The target is a DUF2726 domain-containing protein from Campylobacter fetus.

Target sequence: MQESNLISRNLLNNQELNIYKKLVTCKDITNNFIVLSQVPLKAFIENPNEDDMWKIYSDYYVDFLFILKDFKNNKTTPIAILEFNGSGHYGKDKDKRLNVEKNDRIKLEIMKKINVYSFILNGDEIYDESKQIISDKLHNIILEYAITLNKLKSNLL

Starting minibinder sequence: MPELLHPFKDEPNLLIQIAIQIVMLDDLTKEEVQFELQQMIQVAEYIKASGDKKYHKLAMKLFKKFMKKEEKDLSEEDYEIYEELS

A model of the two together, with the target as the first chain:
């Protein structure tokens, strides 16, 4: 737990940190997967296409990346992302909101093209009106993610 | 030895995230300890090669924590590798 705080001070807001801590302490996830946060697309996508759009979206990042640990073949494979949408993600300015929505869509279309699954978690699902975490709801959602991740693993193998 | 973490060789923040998660794992079998040890070695190797002394110090601190936690499943050769990467 102390080690995860090193990440939080530099990379994640409090809401994202709560999610990260649950992901990396869930044995049904960590037994088979590495969980990375704030991952640029260039770190796991080598040749998404040959046009100049790579200059534009190489700086995009995903909130969390799940990487399958393939113990038998000694390799790692990106298998899924998790995008968290907290309050303020879209902004209140209409032009900022439309741009954020466009960027979110671009990321998801890229994931679709490279067969990487996408989880979307809206903050209203796991935070109450006082912005306090609803631990039981997050816990159950993380367990559902673990089930899906392990099904994706089975389909690849 | 396969290079499991090669895609992240130039991403020290991601390499540190991997090292942190390795330290947080519990109830590892001996085979799982060896798998995670290889990842920890690669984290240290890539960060040392990058020349980033701050991240290298942090990586070696995490590596030492892992080795202390899993010492019953480690060999003297594993400690020698740790010292070489220091």
């Amino acid at each position: 737990m102390q080690e995860s705080n090193l990440i939080s001070r530099n990379l994640l807001n409090n809401q994202e940190l709560n999610i990260y801590k649950k992901l990396v302490t869930c044995k049904d996830i960590t037994n088979n997967f590495i969980v990375l946060s704030q991952v640029p697309l260039k770190a796991f996508i080598e040749n998404p296409n040959e046009d100049d759009m790579w200059k534009i979206y190489s700086d995009y990042y995903v909130d969390f990346l799940f990487i399958l640990k393939d113990f038998k073949n000694n390799k790692t494979t990106p298998i899924a992302i998790l995008e968290f949408n907290g309050s303020g993600h879209y902004g209140k300015d209409k032009d900022k909101r439309l741009n954020v929505e466009k960027n979110d869509r671009i990321k998801l279309e890229i994931m679709k093209k490279i067969n990487v699954y996408s989880f979307i978690l809206n903050g209203d699902e796991i935070y109450d009106e006082s912005k306090q975490i609803i631990s039981d709801k997050l816990h159950n959602i993380i367990l559902e993610y673990a089930i899906t991740l392990n099904k994706l693993k089975s389909n690849l193998l | 030895m396969p290079e499991l973490l090669h895609p992240f060789k130039d991403e020290p923040n991601l390499l540190i995230q991997i090292a942190i998660q390795i330290v947080m794992l519990d109830d590892l079998t001996k085979e799982e300890v060896q798998f995670e040890l290889q990842q920890m070695i690669q984290v240290a190797e890539y960060i040392k090669a990058s020349g980033d002394k701050k991240y290298h110090k942090l990586a070696m601190k995490l590596f030492k924590k892992f080795m202390k936690k899993e010492e019953k499943d480690l060999s003297e050769e594993d400690y020698e590798i740790y010292e070489e990467l220091s």

Every structure and binding outcome here comes from computation, and none was measured in an experiment.

## Step 1: Phe8 and Lys30

The binder took tyrosine in place of Phe8 and glutamate in place of Lys30. Phe8, in a loop, lay against the target's Leu36, Ala43 and Ile67, while Lys30, in the second helix, had no lasting target contact.

There was reason to expect stronger binding, and the variant became the running best. Tyr8 kept Ala43 and Ile67 but lost Leu36, and Glu30 made no contact. Tyrosine preserves a flat ring for this hydrophobic patch, but the contacts did not explain the gain, and neither change was isolated.

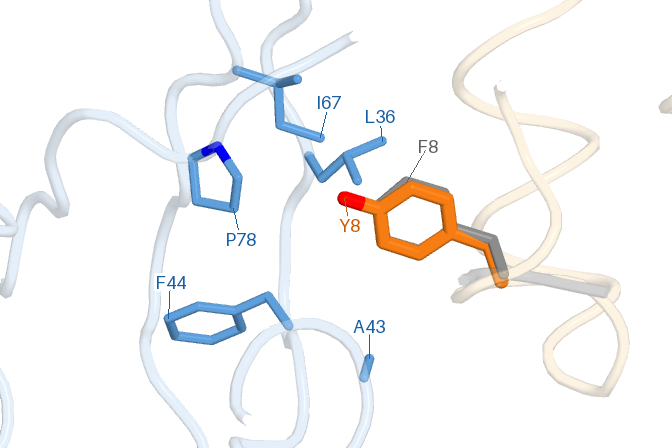
Tyrosine (orange) in place of the binder's Phe8 (gray), with target residues Leu36, Ala43, Phe44, Ile67 and Pro78 in blue. Throughout, dashed lines are the polar contacts of just the one model drawn; the text goes by what most predictions agree on, which may be fewer bonds.

## Step 2: Leu4, Asn13, Leu25 and Asp26

This step put glutamine in place of Leu4, serine in place of Asn13, lysine in place of Leu25 and glutamate in place of Asp26. On the target, Leu4 touched Asn74 and Lys75 and made a backbone hydrogen bond to Thr76. Asn13 touched Leu11, Leu25 touched Thr30, and Asp26 formed a salt bridge with Lys27.

This form was predicted to grip the target far less tightly and was dropped. Gln4 kept leucine's contacts, but Ser13 and Glu26 lost theirs. Lys25 hydrogen-bonded to the backbone of the target's Thr30 and Asn31 while sitting near its Lys69, so charge repulsion may have compounded the loss of the salt bridge.

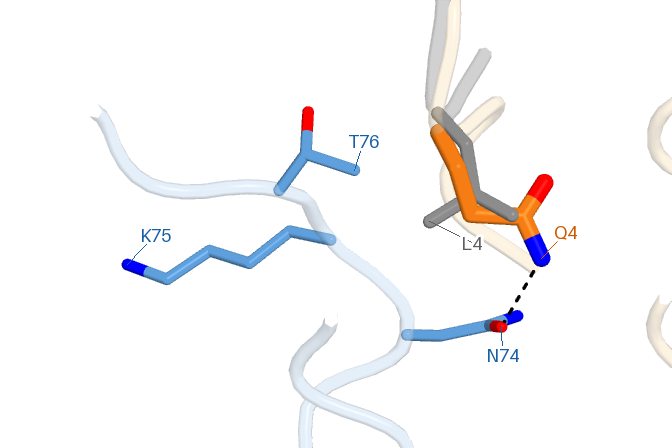
Glutamine in place of the binder's Leu4, beside the target's Asn74, Lys75 and Thr76.

## Step 3: Tyr8 and Gln17

The changes were tryptophan in place of Tyr8, which touched the target's Ala43 and Ile67, and leucine in place of Gln17. From the first helix, Gln17 touched the target's Ile7 and Leu36 and hydrogen-bonded to Ser37, including its backbone.

The prediction was a large regression from the running best, with no reliable bound arrangement. Leucine cannot make glutamine's hydrogen bonds, and tryptophan may have been too bulky for the patch, but this step could not separate the two effects.

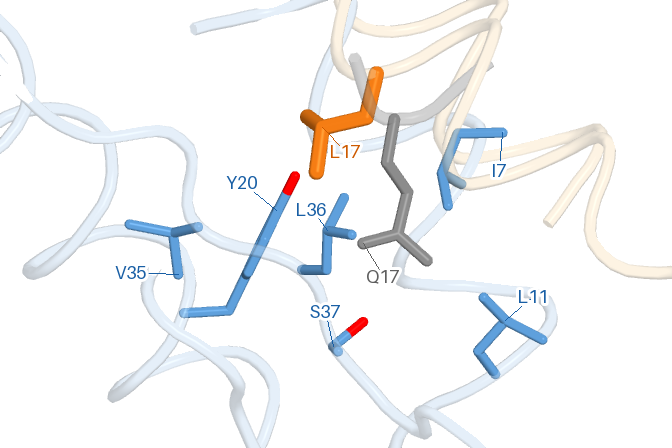
Leucine in place of the binder's Gln17, laid onto the earlier design's pose near the target's Ile7, Leu36 and Ser37.

## Step 4: Tyr8 and Met24

Glycine went in place of the binder's Tyr8, removing the ring beside the target's Ala43 and Ile67. Isoleucine went in place of Met24, which rested on the target's Val24.

Affinity was estimated to be much lower than that of the running best, and the binder could not be placed with confidence. Glycine probably left the hydrophobic patch uncovered and loosened the loop, while branched isoleucine may have lacked methionine's reach.

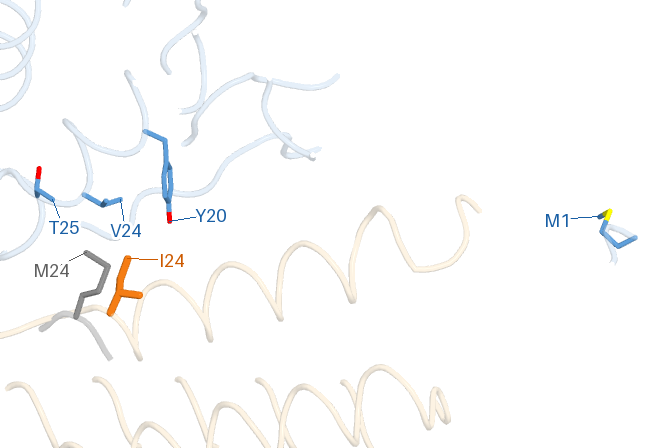
Isoleucine in place of the binder's Met24, near the target's Tyr20, Val24 and Thr25.

## Step 5: Glu11, Gln17, Gln21 and Glu31

The binder received aspartate in place of Glu11, leucine in place of Gln17, glutamate in place of Gln21 and methionine in place of Glu31. Glu11 grazed the target's Pro40 and Lys42, Gln17 bonded to its Ser37, and Glu31 touched its Phe71. Gln21 lay against the target's Val24 and Val35 and hydrogen-bonded to Tyr20 and the Val35 backbone.

The variant was predicted to associate far less readily than the running best, and no dependable complex emerged. Both glutamines that bonded to the target's strand had gone at once. Glutamate lacks the amide hydrogen-bond donor and would bring a charge beside two valines, making it a plausible contributor.

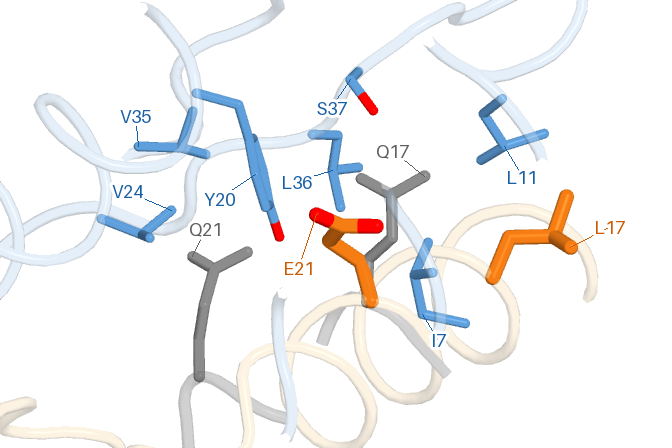
Glutamate in place of the binder's Gln21 and leucine in place of Gln17, laid onto the earlier design's pose near the target's Tyr20, Val24, Val35 and Ser37.

## Step 6: Leu14 and Met24

Two changes fell in the binder's first helix: tyrosine in place of Leu14, which touched the target's Leu36 and Val39, and arginine in place of Met24, which touched its Val24.

Together they greatly weakened predicted binding and left the binder's position uncertain. Both brought polar groups to hydrophobic contacts, so the likely costs were arginine's charge against valine, a poorly accommodated tyrosine hydroxyl, or both.

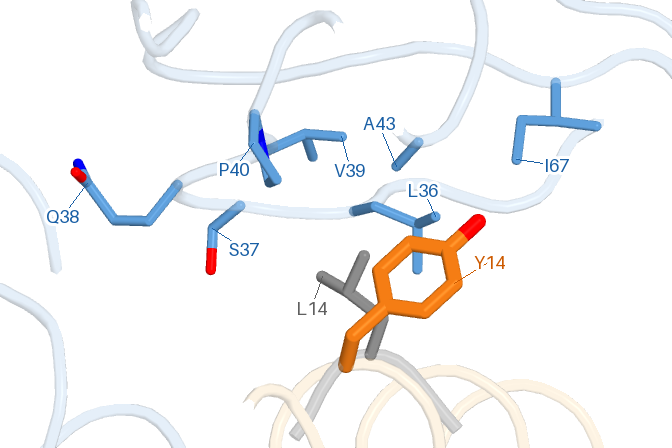
Tyrosine in place of the binder's Leu14, laid onto the earlier design's pose near the target's Leu36, Val39 and Pro40.

## Step 7: Pro7 and Lys65

This step put tryptophan in place of Pro7, a loop residue that brushed the target's Ala43, and arginine in place of Lys65, which reached from the third helix to form a salt bridge with the target's Glu3.

There was reason to expect much weaker binding, so the running best stayed. Trp7 met the target's Glu46, and Arg65 touched its Met1 without keeping the salt bridge. These contacts may have been poor compensation for the charge pair and for proline's stiffening of the loop.

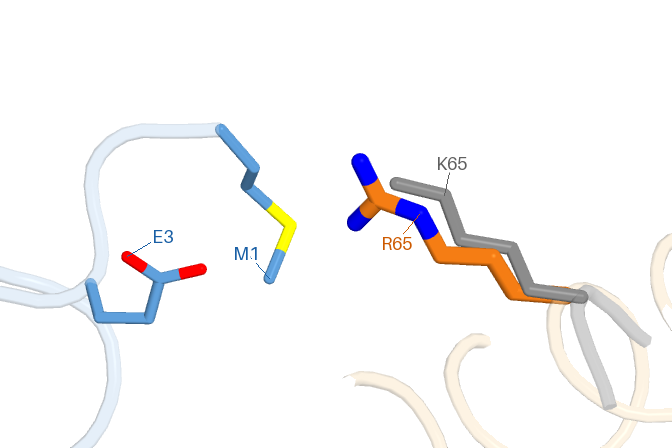
Arginine in place of the binder's Lys65, with the target's Met1 and Glu3.

## Step 8: Pro7, Tyr8, Ile18 and Phe35

The binder took tyrosine in place of Pro7, leucine in place of Tyr8, leucine in place of Ile18 and alanine in place of Phe35. On the target, Pro7 skimmed Ala43, Tyr8 touched Ala43 and Ile67, Ile18 touched Leu36, and Phe35 lay against Lys69 and Phe71.

This form was predicted to hold the target far less tightly, with no trustworthy placement. Removing aromatic rings from two separate patches probably cost too much packing, although the other changes may have contributed.

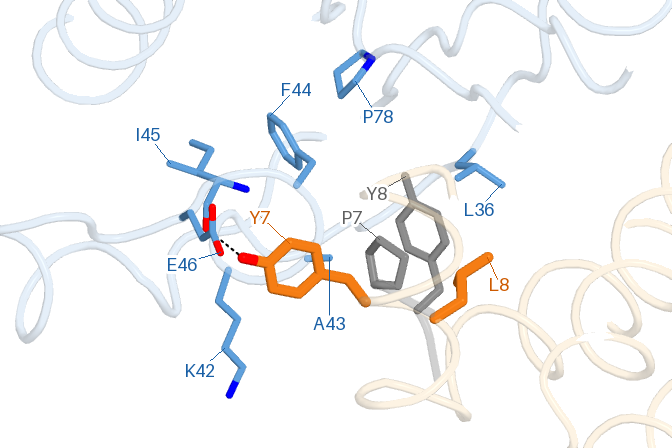
Tyrosine in place of the binder's Pro7 and leucine in place of Tyr8, near the target's Leu36, Ala43, Phe44 and Glu46.

## Step 9: Met1 and Leu58

Lysine went in place of the binder's Met1, which had no persistent target contact, and tyrosine in place of Leu58, a third-helix residue that grazed the target's Leu6.

The computed result was a steep regression from the running best. Neither new residue engaged the target, and the binder's Gln17, Ile20 and Glu31 lost contact with the target's Ile7, Glu3 and Phe71, respectively. The larger ring may have shifted the helices, but the cause remained unclear.

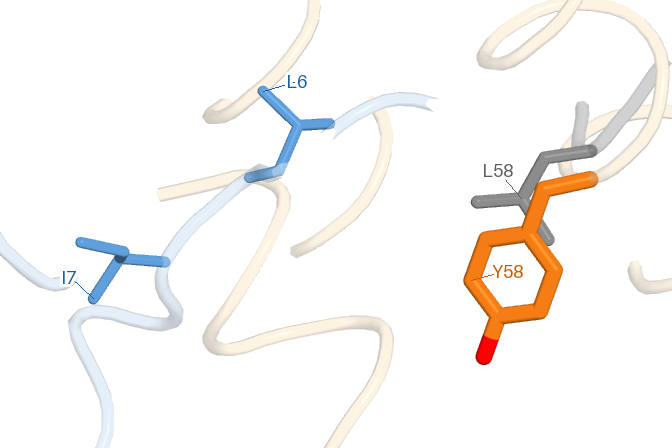
Tyrosine in place of the binder's Leu58, near the target's Leu6 and Ile7.

## Step 10: Ile22 and Val43

The binder received valine in place of Ile22, in the first helix, and alanine in place of Val43, in the second. Neither original residue had a lasting target contact.

Affinity was estimated to be higher than that of the running best, and both changes were carried forward. The new residues also stayed off the target. However, the binder's Glu32 took over from Glu31 against the target's Phe71, and Phe35 gained the target's Asn74. The smaller side chains may have let the second helix settle differently.

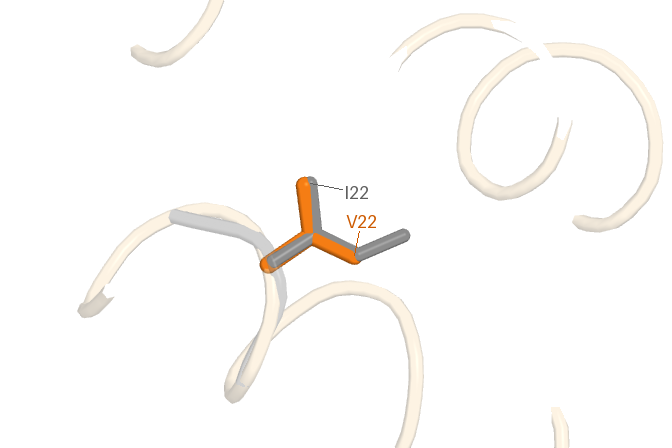
Valine in place of the binder's Ile22, with no target residue close enough to be drawn.

## Step 11: Leu4, Glu11, Asp26 and Phe35

The changes were tyrosine in place of Leu4, histidine in place of Glu11, tyrosine in place of Asp26 and methionine in place of Phe35. Leu4 lay along the target's Asn74 to Thr76, and Phe35 touched its Lys69, Phe71 and Asn74. Glu11 only brushed the target's Pro40, Lys42 and Ala43, and Asp26 its Lys27.

The variant was predicted to associate much less readily than the running best, and its bound position was unresolved. Positions 4 and 35 both bordered the target's Asn74, so enlarging one while removing the other's ring may have spoiled the fit there.

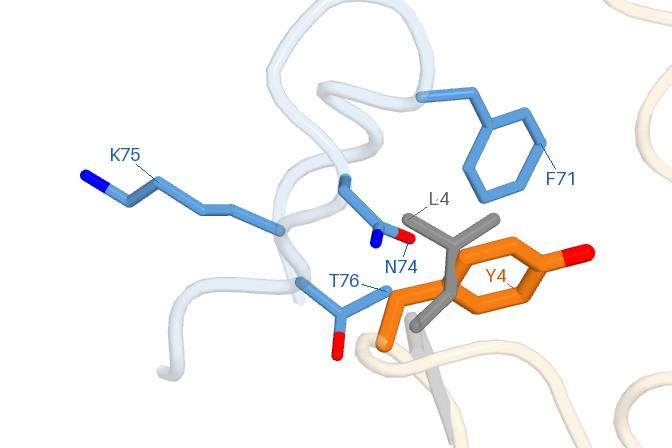
Tyrosine in place of the binder's Leu4, near the target's Phe71, Asn74, Lys75 and Thr76.

## Step 12: Glu11, Glu32, Gln39 and Ala49

This step put asparagine in place of Glu11, glutamine in place of Glu32, leucine in place of Gln39 and glutamate in place of Ala49. On the target, Glu11 grazed Pro40, Lys42 and Ala43, Glu32 touched Phe71, and Gln39 skimmed Ile34, Lys69 and Thr76. Ala49 made no regular contact.

The set improved predicted binding and became the running best. Asn11 and Leu39 remained marginal contacts, Gln32 kept Phe71, Glu49 stayed clear, and the binder's Ile18 gained the target's Ile34. A neutral amide beside Phe71 and a leucine near Ile34 may have suited those nonpolar surfaces, though no single change could be credited.

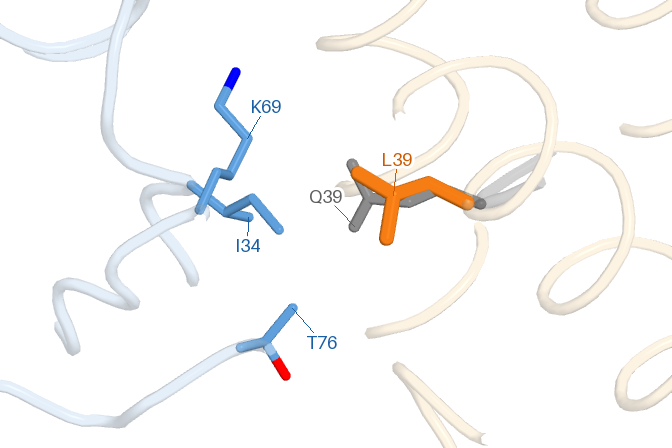
Leucine in place of the binder's Gln39, near the target's Ile34, Lys69 and Thr76.

## Step 13: Asn11 and Phe35

Aspartate went in place of the binder's Asn11, which brushed the target's Pro40 and Ala43. Histidine went in place of Phe35, which now touched the target's Lys69, Asp70, Phe71 and Asn74.

There was reason to expect binding neither stronger nor weaker, and the changes were not kept. Asp11 grazed only Ala43, and His35 held only Phe71. The binder's Tyr8 and Leu14 lost the target's Ala43 and Leu36, respectively, but Leu4 gained Phe71, and Leu39 gained Lys69 and Phe71. These leucines may have compensated for the smaller ring.

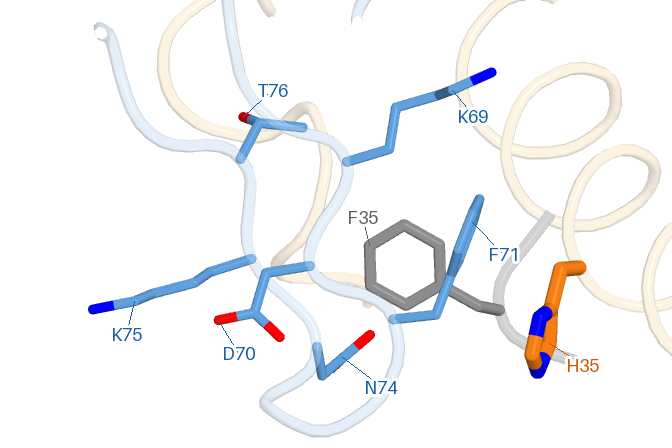
Histidine in place of the binder's Phe35, with the target's Lys69, Asp70, Phe71 and Asn74.

## Step 14: Tyr8, Asn11, Met24 and Gln32

The binder took lysine in place of Tyr8, methionine in place of Asn11, tyrosine in place of Met24 and phenylalanine in place of Gln32. On the target, Tyr8 now covered Leu36, Ala43 and Ile67, Asn11 grazed Pro40 and Ala43, Met24 touched Val24, and Gln32 touched Phe71.

This form was predicted to grip far less tightly and was discarded, having found no convincing bound position. Lysine's charge in the hydrophobic patch was a likely cause, possibly alongside crowding by the two new rings.

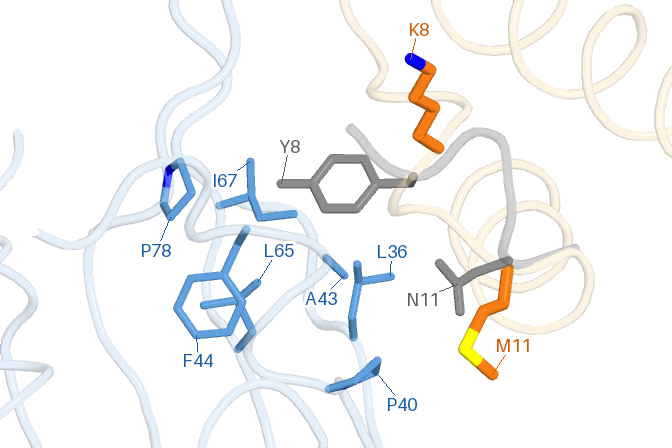
Lysine in place of the binder's Tyr8 and methionine in place of Asn11, laid onto the earlier design's pose near the target's Leu36, Pro40, Ala43 and Ile67.

## Step 15: Tyr8, Glu31, Glu36 and Leu39

The changes were phenylalanine in place of Tyr8, aspartate in place of Glu31, methionine in place of Glu36 and threonine in place of Leu39. Tyr8 covered the target's Leu36, Ala43 and Ile67, while Glu31 no longer touched the target. Glu36 formed a salt bridge with the target's Lys69, and Leu39 skimmed its Ile34, Lys69 and Thr76.

The prediction was a major regression from the running best. Phe8 kept tyrosine's contacts, but Met36 only grazed Lys69, Asp31 and Thr39 made no contact, and the binder's Leu14 lost the target's Leu36. The broken salt bridge was the clearest likely cost, though the missing hydroxyl and the smaller residue at 39 may also have mattered.

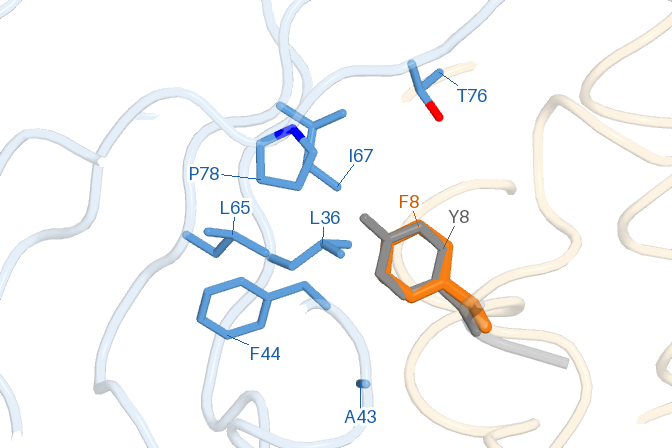
Phenylalanine in place of the binder's Tyr8, with the target's Leu36, Ala43, Phe44 and Ile67.

## Step 16: Leu14 and Gln17

The binder received phenylalanine in place of Leu14, which touched the target's Leu36 and Val39, and leucine in place of Gln17, which touched its Leu36 and hydrogen-bonded to its Ser37.

Affinity was estimated to be close to that of the running best, which was retained. Phe14 added the target's Pro40, while Leu17 traded its predecessor's contacts for the target's Ile7 and Tyr20. The binder's Asp26 replaced Asp27 in the salt bridge to the target's Lys27, and Tyr8 and Met24 lost the target's Ala43 and Val24. New hydrophobic packing may have offset the lost hydrogen bonds, suggesting that Leu17 alone need not explain steps 3 and 5.

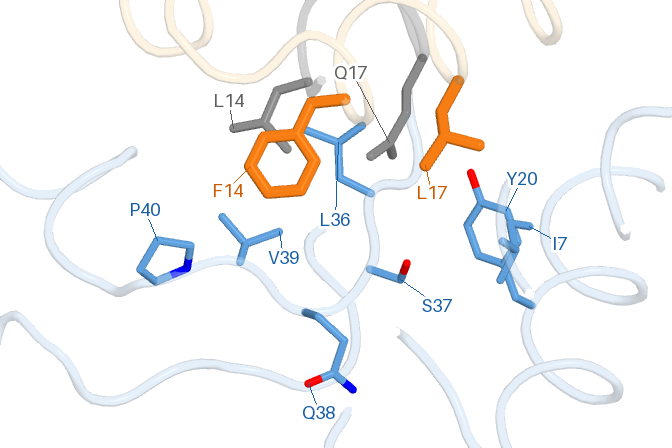
Phenylalanine in place of the binder's Leu14 and leucine in place of Gln17, near the target's Ile7, Tyr20, Leu36, Ser37, Val39 and Pro40.

## The overall best and what the target wants

The best design came from step 12 and carried the changes of steps 1, 10 and 12. It was predicted to bind far better than the starting design, with a confidently modelled interface.

Final sequence: MPELLHPYKDNPNLLIQIAIQVVMLDDLTEEQVQFELQLMIQAAEYIKESGDKKYHKLAMKLFKKFMKKEEKDLSEEDYEIYEELS

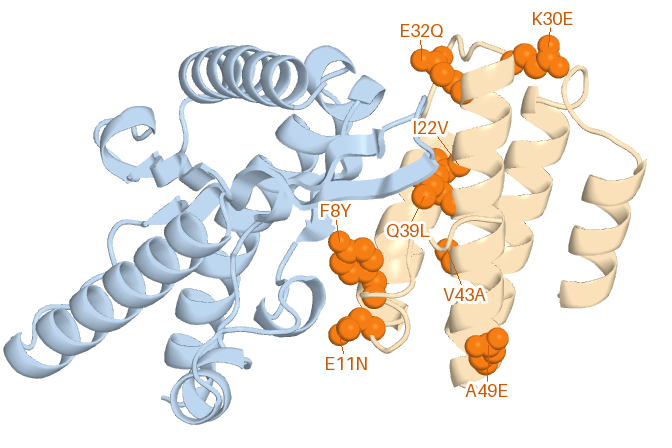
The final complex, with the target in pale blue, the binder in pale orange and the side chains that differ from the start as orange spheres.

The predictions favored hydrophobic cover for the target's Leu36 and its neighbours, supplied by tyrosine at binder position 8, leucine or phenylalanine at 14, and isoleucine at 18. They favored Gln21 bonding to the target's Tyr20 and Val35 backbone, with Met24 against its Val24. Gln17 bonded to the target's Ser37, although leucine was tolerated there alongside Phe14.

Around the target's Phe71 and Asn74, the favored binder had Leu4, Gln32 and a ring at 35, where histidine was tolerated alongside Asp11. Acidic side chains at 36 and at 26 or 27 paired with the target's Lys69 and Lys27. Smaller side chains at binder positions 22 and 43 appeared to help indirectly.

The predictions disfavored variants that put charge on the hydrophobic contacts, placed lysine near the target's Lys69, gave up salt bridges without replacement, or replaced the binder's Pro7, Tyr8 or Met24. Because every step combined changes, these preferences remained inferences about individual positions.